# Shaping a minibinder for a DUF3024 protein

The target was a DUF3024 domain-containing protein from Streptosporangiales.

Target sequence: MSVRTRAYCERGDSVEDPTSEDLGRLVSGLTRGNRFVIVERLDAANSEYYMQAYLRDDGAYWLEYRNGGADAHFQTTCLTPQVLKRVFTMWRYSMPGWLDWFVWQPWPHDPDARDTEV

Starting binder sequence: QSMKEFYEELIELAKSIKNPKLSEWAIEFLDEQFERYEKADPGNEVIADDIADNFQLVLMILEKAKAKQ

A model of the two together, with the target as the first chain:
């Protein structure tokens, strides 16, 4: 009965225990007027477990995840909403393997570094 | 291939995985997704496509794990 996860966006739309369909809809709603989506784990002892996408001016996405604290907080670039939906789905359901899809950098992103390459 | 056939094949693949945590996770997830499918209105292609995509993700995960065994 307890809610384990929640997704929300800048406009304030919110979904408890989102399905992959919900995550796809939230990702599709990213625009310059609704720039971020966050999925967080609510059943953790603190608010240190989440994944966030932020729509960049160039149409790609900053993708970041936090896994327990500042020493486990990483950022990368995601190029398409299709891949973004998949990685959010994998994170939301604790699926293995999504870490290998990207080259992760410590957050915050170093402004002198190049964007992540695959 | 019907969604039920795909689900049943994935359940059998999950049972063949030696890692018990991965196997148990996969079965629980597959059961959850198939329940979403059964509860959806017949002909709801949006939900069906979403569940099929999730089944493909599970297939990829399980095949990779099986290749390592």
């Amino acid at each position: 009965m307890s809610v384990r996860t929640r997704a929300y966006c800048e406009r304030g739309d919110s979904v408890e225990d989102p399905t992959s369909e919900d995550l796809g809809r939230l990702v599709s709603g990213l625009t310059r007027g609704n720039r971020f989506v966050i999925v967080e784990r609510l059943d953790a002892a603190n608010s240190e477990y989440y994944m966030q996408a932020y729509l960049r001016d160039d149409g790609a996405y900053w993708l970041e995840y936090r896994n327990g604290g500042a020493d486990a907080h990483f950022q990368t670039t995601c190029l398409t909403p299709q891949v973004l939906k998949r990685v959010f789905t994998m994170w939301r359901y604790s699926m293995p393997g999504w870490l290998d899809w990207f080259v992760w950098q410590p957050w915050p992103h170093d402004p002198d570094a190049r964007d992540t390459e695959v | 291939q019907s969604m039920k056939e795909f689900y049943e094949e994935l359940i059998e693949l999950a049972k063949s995985i030696k890692n018990p945590k991965l196997s148990e996770w996969a079965i629980e997830f597959l059961d959850e997704q198939f329940e979403r499918y059964e509860k959806a209105d017949p002909g709801n292609e949006v939900i069906a496509d979403d569940i099929a995509d999730n089944f493909q993700l599970v297939l990829m995960i399980l095949e990779k794990a099986k290749a390592k065994q």

Every structure and outcome here was computed, and none was measured.

## Helix 3 and its neighbors on helix 2

The first variant was Leu57→Ile + Met60→Asp, both on binder helix 3. Leu57 had rested against the target's Met90, Met95 and Trp101, and Met60 against the same tryptophan. Applied to the starting design, the pair was predicted to disfavor binding, so that design remained the template, the best so far and the base for the next variant. Ile57 kept both methionines and reached target Arg86, but Asp60 found no steady partner. Neither position now covered Trp101, a plausible cost.

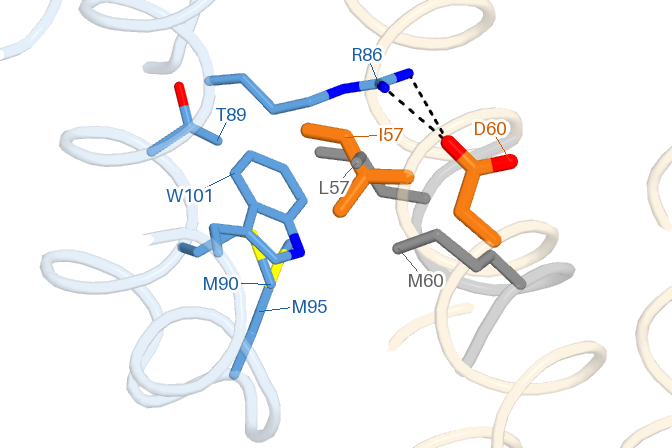
Leu57→Ile + Met60→Asp near target Met90, Met95 and Trp101, with old side chains gray, new ones orange and target residues blue. The close-ups each come from a single predicted structure, whose polar contacts are dashed; the discussion ignores those that don't recur across predictions.

Next came Phe29→Tyr + Asp50→Asn. Phe29, on helix 2, had leaned on target Tyr93 and Met95. Asp50, on helix 3, had hydrogen-bonded to target Ser20 and the Glu21 backbone and formed a salt bridge with Lys85. The computed verdict was strongly unfavorable. No reliable binding arrangement emerged. Losing the charge could have been responsible, as could adding a hydroxyl to a tightly packed ring.

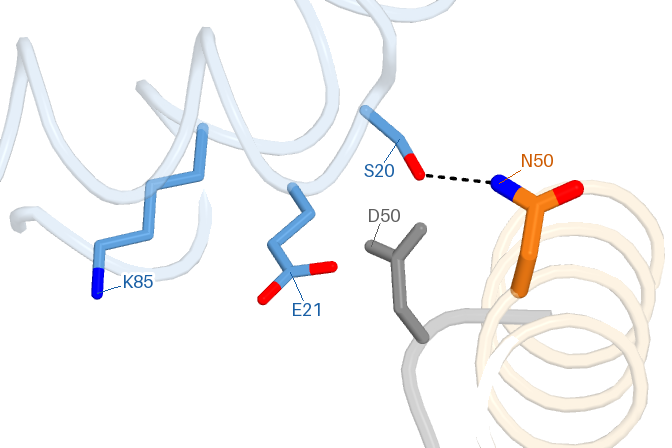
Asp50→Asn beside target Ser20, Glu21 and Lys85.

In Gln33→His + Leu57→Ile, the helix 2 glutamine had only grazed target Tyr93, while the leucine had met Met90, Met95 and Trp101. Predicted binding improved greatly, and this variant became the template. His33 settled against Tyr93, and Ile57 against target Thr89, Met90 and Met95. The binder also shifted, with its Trp25 gaining target Pro96 and losing a hydrogen bond to the Tyr93 backbone. A flat histidine ring may suit tyrosine better than a flexible amide does, though neither mutation was tested alone.

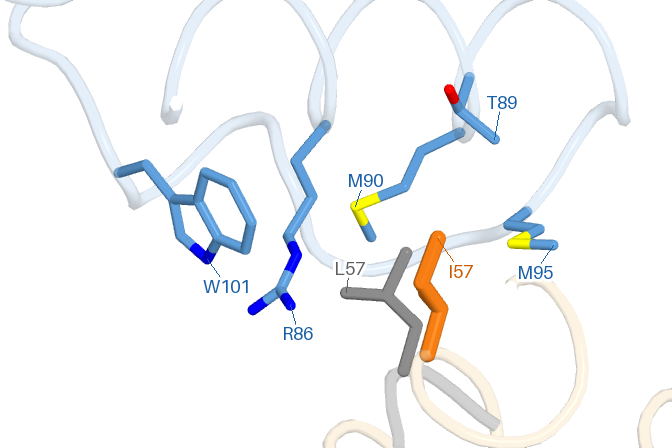
Leu57→Ile among target Thr89, Met90, Met95 and Trp101.

Asn54→Trp + Ile57→Asn changed adjacent turns of helix 3. In the new template, Asn54 lay against target Tyr93 and Met95, and Ile57 against Thr89 and both methionines. This binder was modelled to underperform the template by a wide margin and could not be placed with confidence. Tryptophan may have been too bulky, and asparagine too polar for the methionine patch.

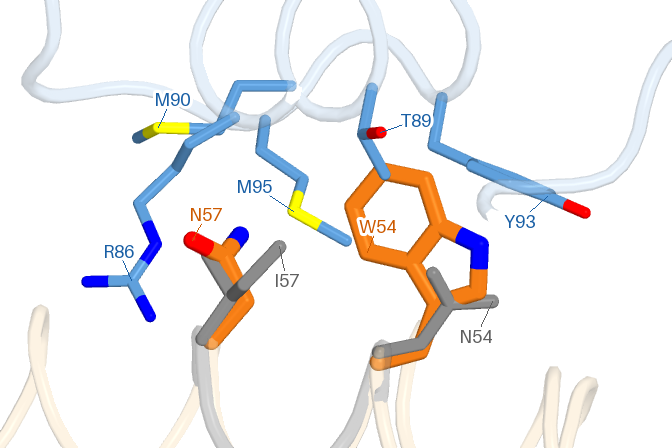
Asn54→Trp + Ile57→Asn, laid onto the earlier design's pose, near target Met90, Tyr93 and Met95.

Asp53→Glu + Asn54→Leu replaced a helix 3 aspartate hydrogen-bonded to target Ser20, along with the asparagine beside Tyr93 and Met95. The pair was predicted to favor binding, and both mutations joined the template. Glu53 still touched Ser20 and added a salt bridge to target Arg86, which binder Ile57 now also contacted. Leu54 lay against Tyr93. The longer acid's reach and the leucine's nonpolar surface could each have helped.

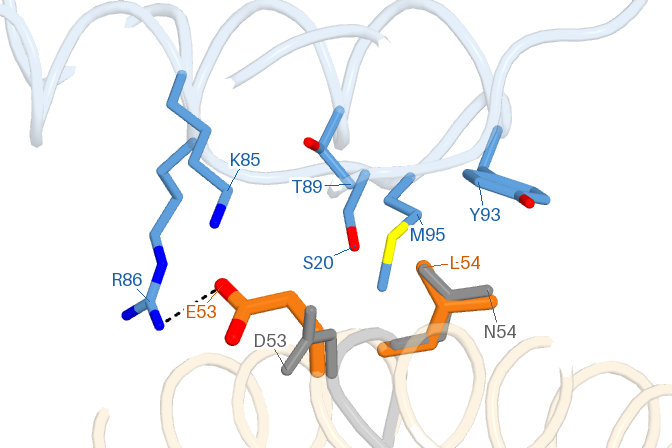
Asp53→Glu + Asn54→Leu with target Ser20, Arg86, Tyr93 and Met95.

## The rim and the outer surface

Glu45→Lys + Met60→Asp paired a helix 3 residue that had no steady target contact with a methionine lying on target Met90 and Trp101. The computed verdict was neutral, and the template was kept. Lys45 stayed out of contact, while Asp60 formed a salt bridge with target Arg86. That bridge, absent when Asp60 was tried on the starting design, may have offset the lost nonpolar contact.

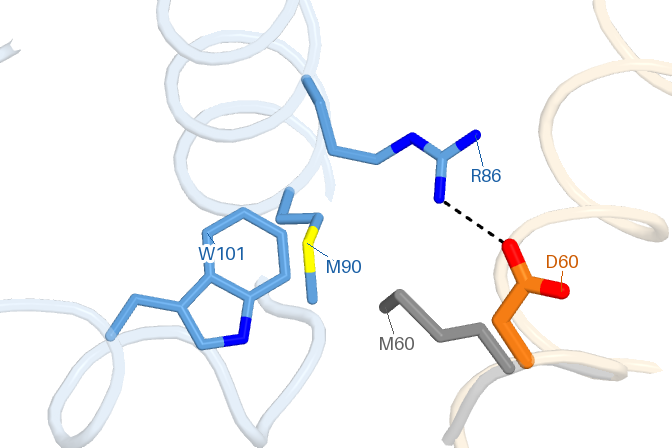
Met60→Asp near target Arg86, Met90 and Trp101.

Pro20→Ser + Ala67→Glu altered binder helices 2 and 3 at sites with no lasting hold on the target. Predicted binding was essentially unchanged, and neither mutation was carried forward. The new residues made no steady contact either, which probably explains the indifference.

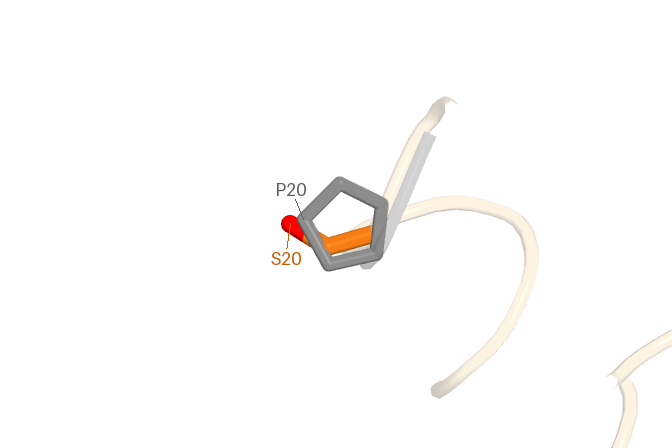
The binder's Pro20→Ser, with no target residue close enough to be drawn.

## From Ser20 across to Trp101 on the target

Glu53→Lys + Leu54→Asp changed the glutamate that touched target Ser20 and Arg86 and the leucine on Tyr93. The binder was expected to fall far short of the template, and its position on the target was uncertain. Lysine would put a positive charge near Arg86, while aspartate would have to shed water to sit against an aromatic ring. Either penalty might account for the result.

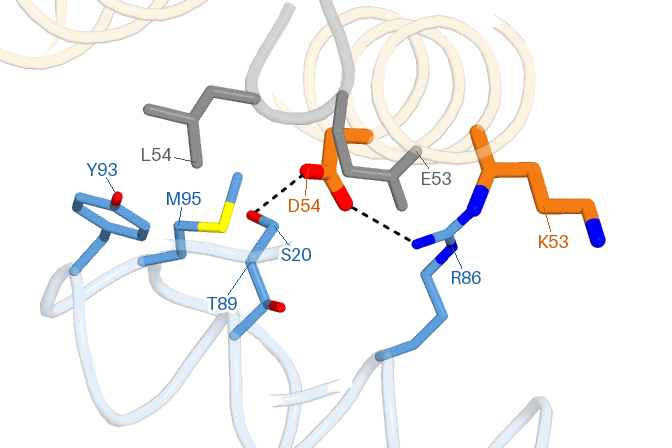
Glu53→Lys + Leu54→Asp near target Ser20, Arg86 and Tyr93.

Before Phe29→Tyr + Met60→Tyr, the phenylalanine had touched target Tyr93 and Met95, and the methionine Met90 and Trp101. Applied to the template, the two tyrosines were predicted to strongly disfavor binding. Tyr60 hydrogen-bonded to Trp101 but left Met90. Tyr29 kept only Met95, and binder His33 also lost Tyr93. One new hydrogen bond apparently could not repay the lost packing. Both variants containing Tyr29 had fared badly, although each carried a second mutation.

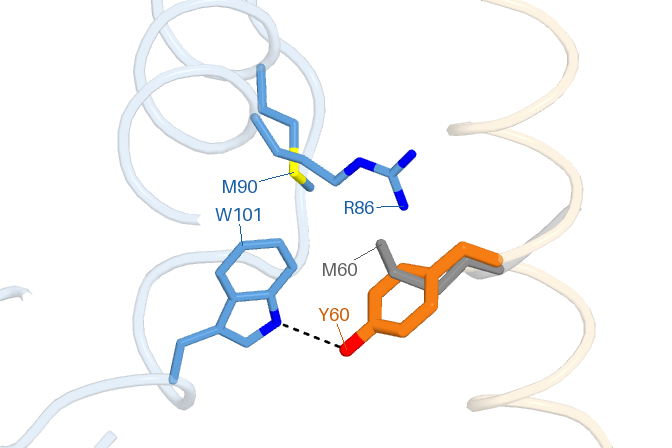
Met60→Tyr beside target Arg86, Met90 and Trp101.

His33→Val + Met60→Trp shrank the residue on target Tyr93 and enlarged the one spanning Met90 and Trp101. The modelled verdict was unfavorable. Val33 had no steady contact, and Trp60 touched only Trp101. Valine was probably too short, and a rigid ring at position 60 may be less able than flexible methionine to fit two neighbors at once.

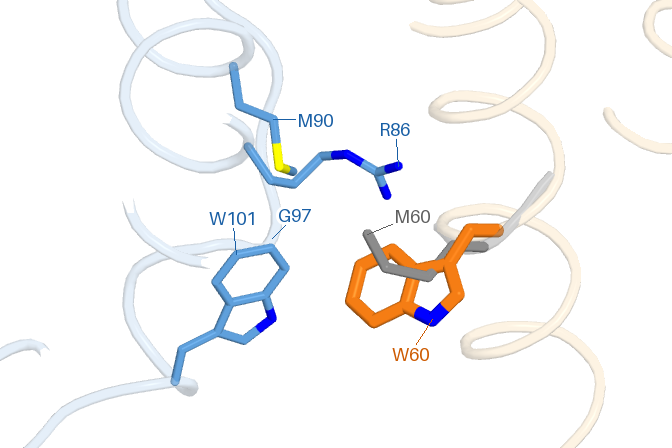
Met60→Trp with target Arg86, Met90, Gly97 and Trp101.

Glu53→Asp + Ile57→Leu restored two starting residues. Glu53 had engaged target Ser20 and Arg86, and Ile57 had touched Arg86, Thr89, Met90 and Met95. Predicted binding stayed about the same, and the template was retained. Leu57 kept the same partners, while Asp53 exchanged the salt bridge for a hydrogen bond to Ser20. Unless opposing effects cancelled, both sites accept these close relatives. That points indirectly to His33 and Leu54 as sources of the earlier gains.

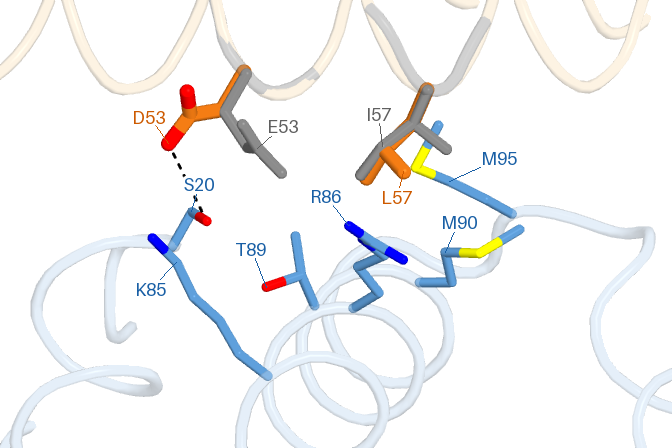
Glu53→Asp + Ile57→Leu near target Ser20, Arg86, Thr89, Met90 and Met95.

## Around the target's Thr19 and Tyr93

Trp25→Ile + Asp50→His involved both contacting helices. Trp25 had covered target Met95 and Pro96. Asp50 had touched target Thr19 and hydrogen-bonded to Tyr93 and the Ser20 backbone. This binder was computed to underperform the template badly. It shifted, putting Ile25 on target Ser94 and Met95, with His50 hydrogen-bonded to Ser20. Binder Leu22 and Phe29 gained contacts, but Glu53, Leu54 and Ile57 each gave something up. The broad tryptophan, the compact aspartate or both may have held helix 3 in position.

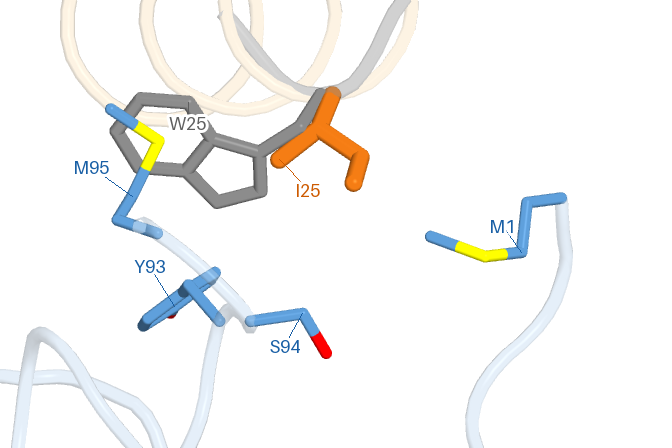
Trp25→Ile, with the old binder laid onto the new pose, near target Tyr93, Ser94 and Met95.

Asp50→Lys + Leu54→Met replaced that same hydrogen-bonding aspartate and the leucine against target Tyr93. The pair was predicted to disfavor binding heavily, and no trustworthy complex emerged. Methionine is a fairly mild substitute for leucine, so suspicion falls more on lysine, which reverses the charge and cannot accept hydrogen bonds as aspartate does. The variant did not separate the two.

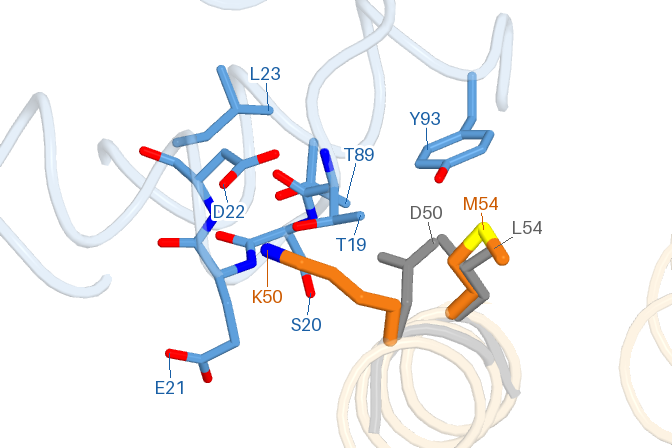
Asp50→Lys + Leu54→Met, laid onto the earlier design's pose, near target Thr19, Ser20 and Tyr93.

In Arg36→Met + Leu54→Tyr, the helix 2 arginine had only brushed target Tyr93, whereas the leucine had pressed against it. The predicted verdict was strongly unfavorable. Met36 made no steady contact. Tyr54 made many, touching target Thr89 and Met95 and hydrogen-bonding to Tyr93 and the Ser20 backbone, and binder Glu53 gained polar contacts too. However, binder His33 lost Tyr93, while Asp50 lost Thr19 and its own bond to the Ser20 backbone, ending up near the like-charged target Glu21. The tyrosine may have won its contacts by displacing more useful ones.

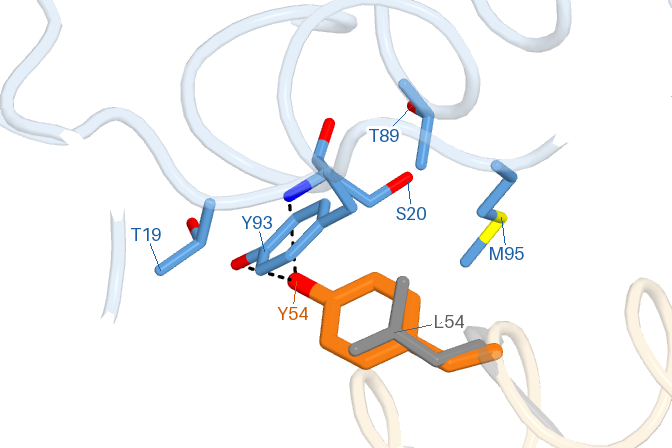
Leu54→Tyr among target Thr19, Ser20, Thr89, Tyr93 and Met95.

## The surface around target Met95

Phe29→His + Ile57→Arg put polar side chains where phenylalanine had met target Tyr93 and Met95, and where isoleucine had met Arg86, Thr89, Met90 and Met95. Modelled binding dropped sharply. The binder sat differently, with neither new residue in steady contact. The methionine patch probably needs nonpolar partners, and target Arg86 may also have repelled the new arginine.

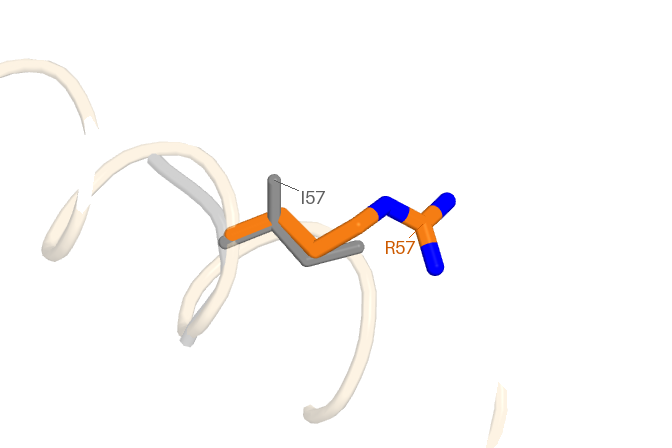
Ile57→Arg, with the old binder laid onto the new pose and no target residue close enough to be drawn.

Glu28→Gly + Leu54→Asn combined a helix 2 site lacking steady target contact with a reversal of the leucine on target Tyr93. The binder was predicted to underperform the template. Gly28 remained out of contact and Asn54 touched Tyr93 and Met95, but binder Ile61 lost target Met95 and Pro96. This fits a preference for leucine at position 54, although glycine could also have loosened its helix.

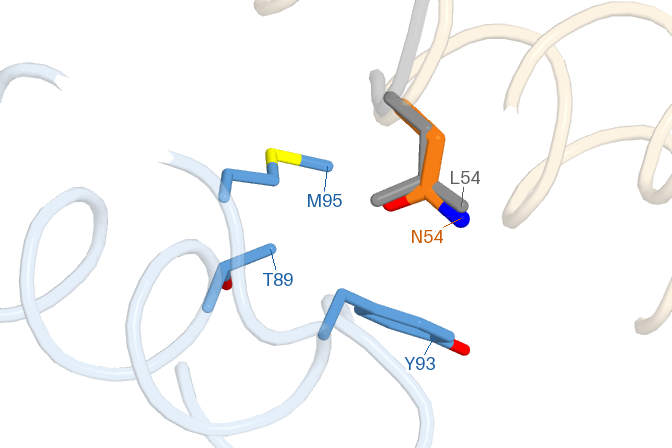
Leu54→Asn beside target Thr89, Tyr93 and Met95.

## What this target wants from a binder

The best design carried Gln33→His + Asp53→Glu + Asn54→Leu + Leu57→Ile. It was predicted to bind far better than the starting design, with a confidently modelled interface.

Final binder sequence: QSMKEFYEELIELAKSIKNPKLSEWAIEFLDEHFERYEKADPGNEVIADDIAELFQIVLMILEKAKAKQ

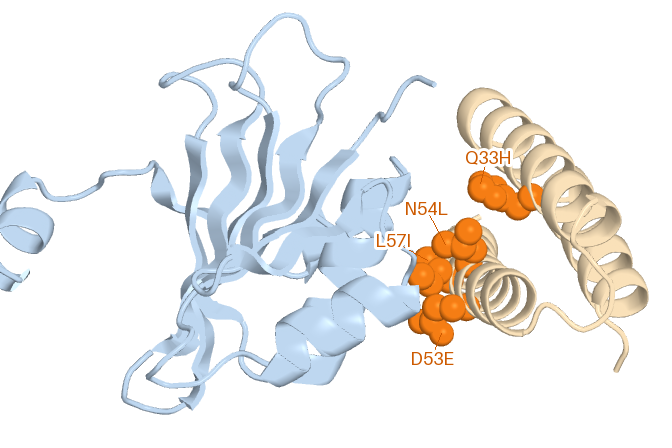
The whole final complex, with the target pale blue, the binder pale orange and side chains that differ from the start as orange spheres.

The predictions favored a largely nonpolar face over the target's Met90, Tyr93, Met95, Pro96 and Trp101. Binder helix 2 supplied rings: Trp25 on Met95 and Pro96, Phe29 on Tyr93 and Met95, and His33 on Tyr93. Helix 3 supplied nonaromatic side chains: Leu54 on Tyr93, isoleucine or leucine at 57 over both methionines, Met60 across Met90 and Trp101, and Ile61 on Met90, Met95 and Pro96.

Beside that face, they favored two binder acids. Asp50 hydrogen-bonded to target Tyr93 and the Ser20 backbone, and every variant replacing it fared far worse. Position 53 took either glutamate, reaching target Arg86, or aspartate, bonding to Ser20.

The predictions argued against polar or charged residues at 54 and 57, large rings at 54 and 60, lysine at 50 or 53, and replacing the rings at 25, 29 and 33. Because mutations always came in pairs, these preferences remain inferences. Across the variants, new contacts seldom paid off when they came at the expense of the binder's existing grip on Tyr93.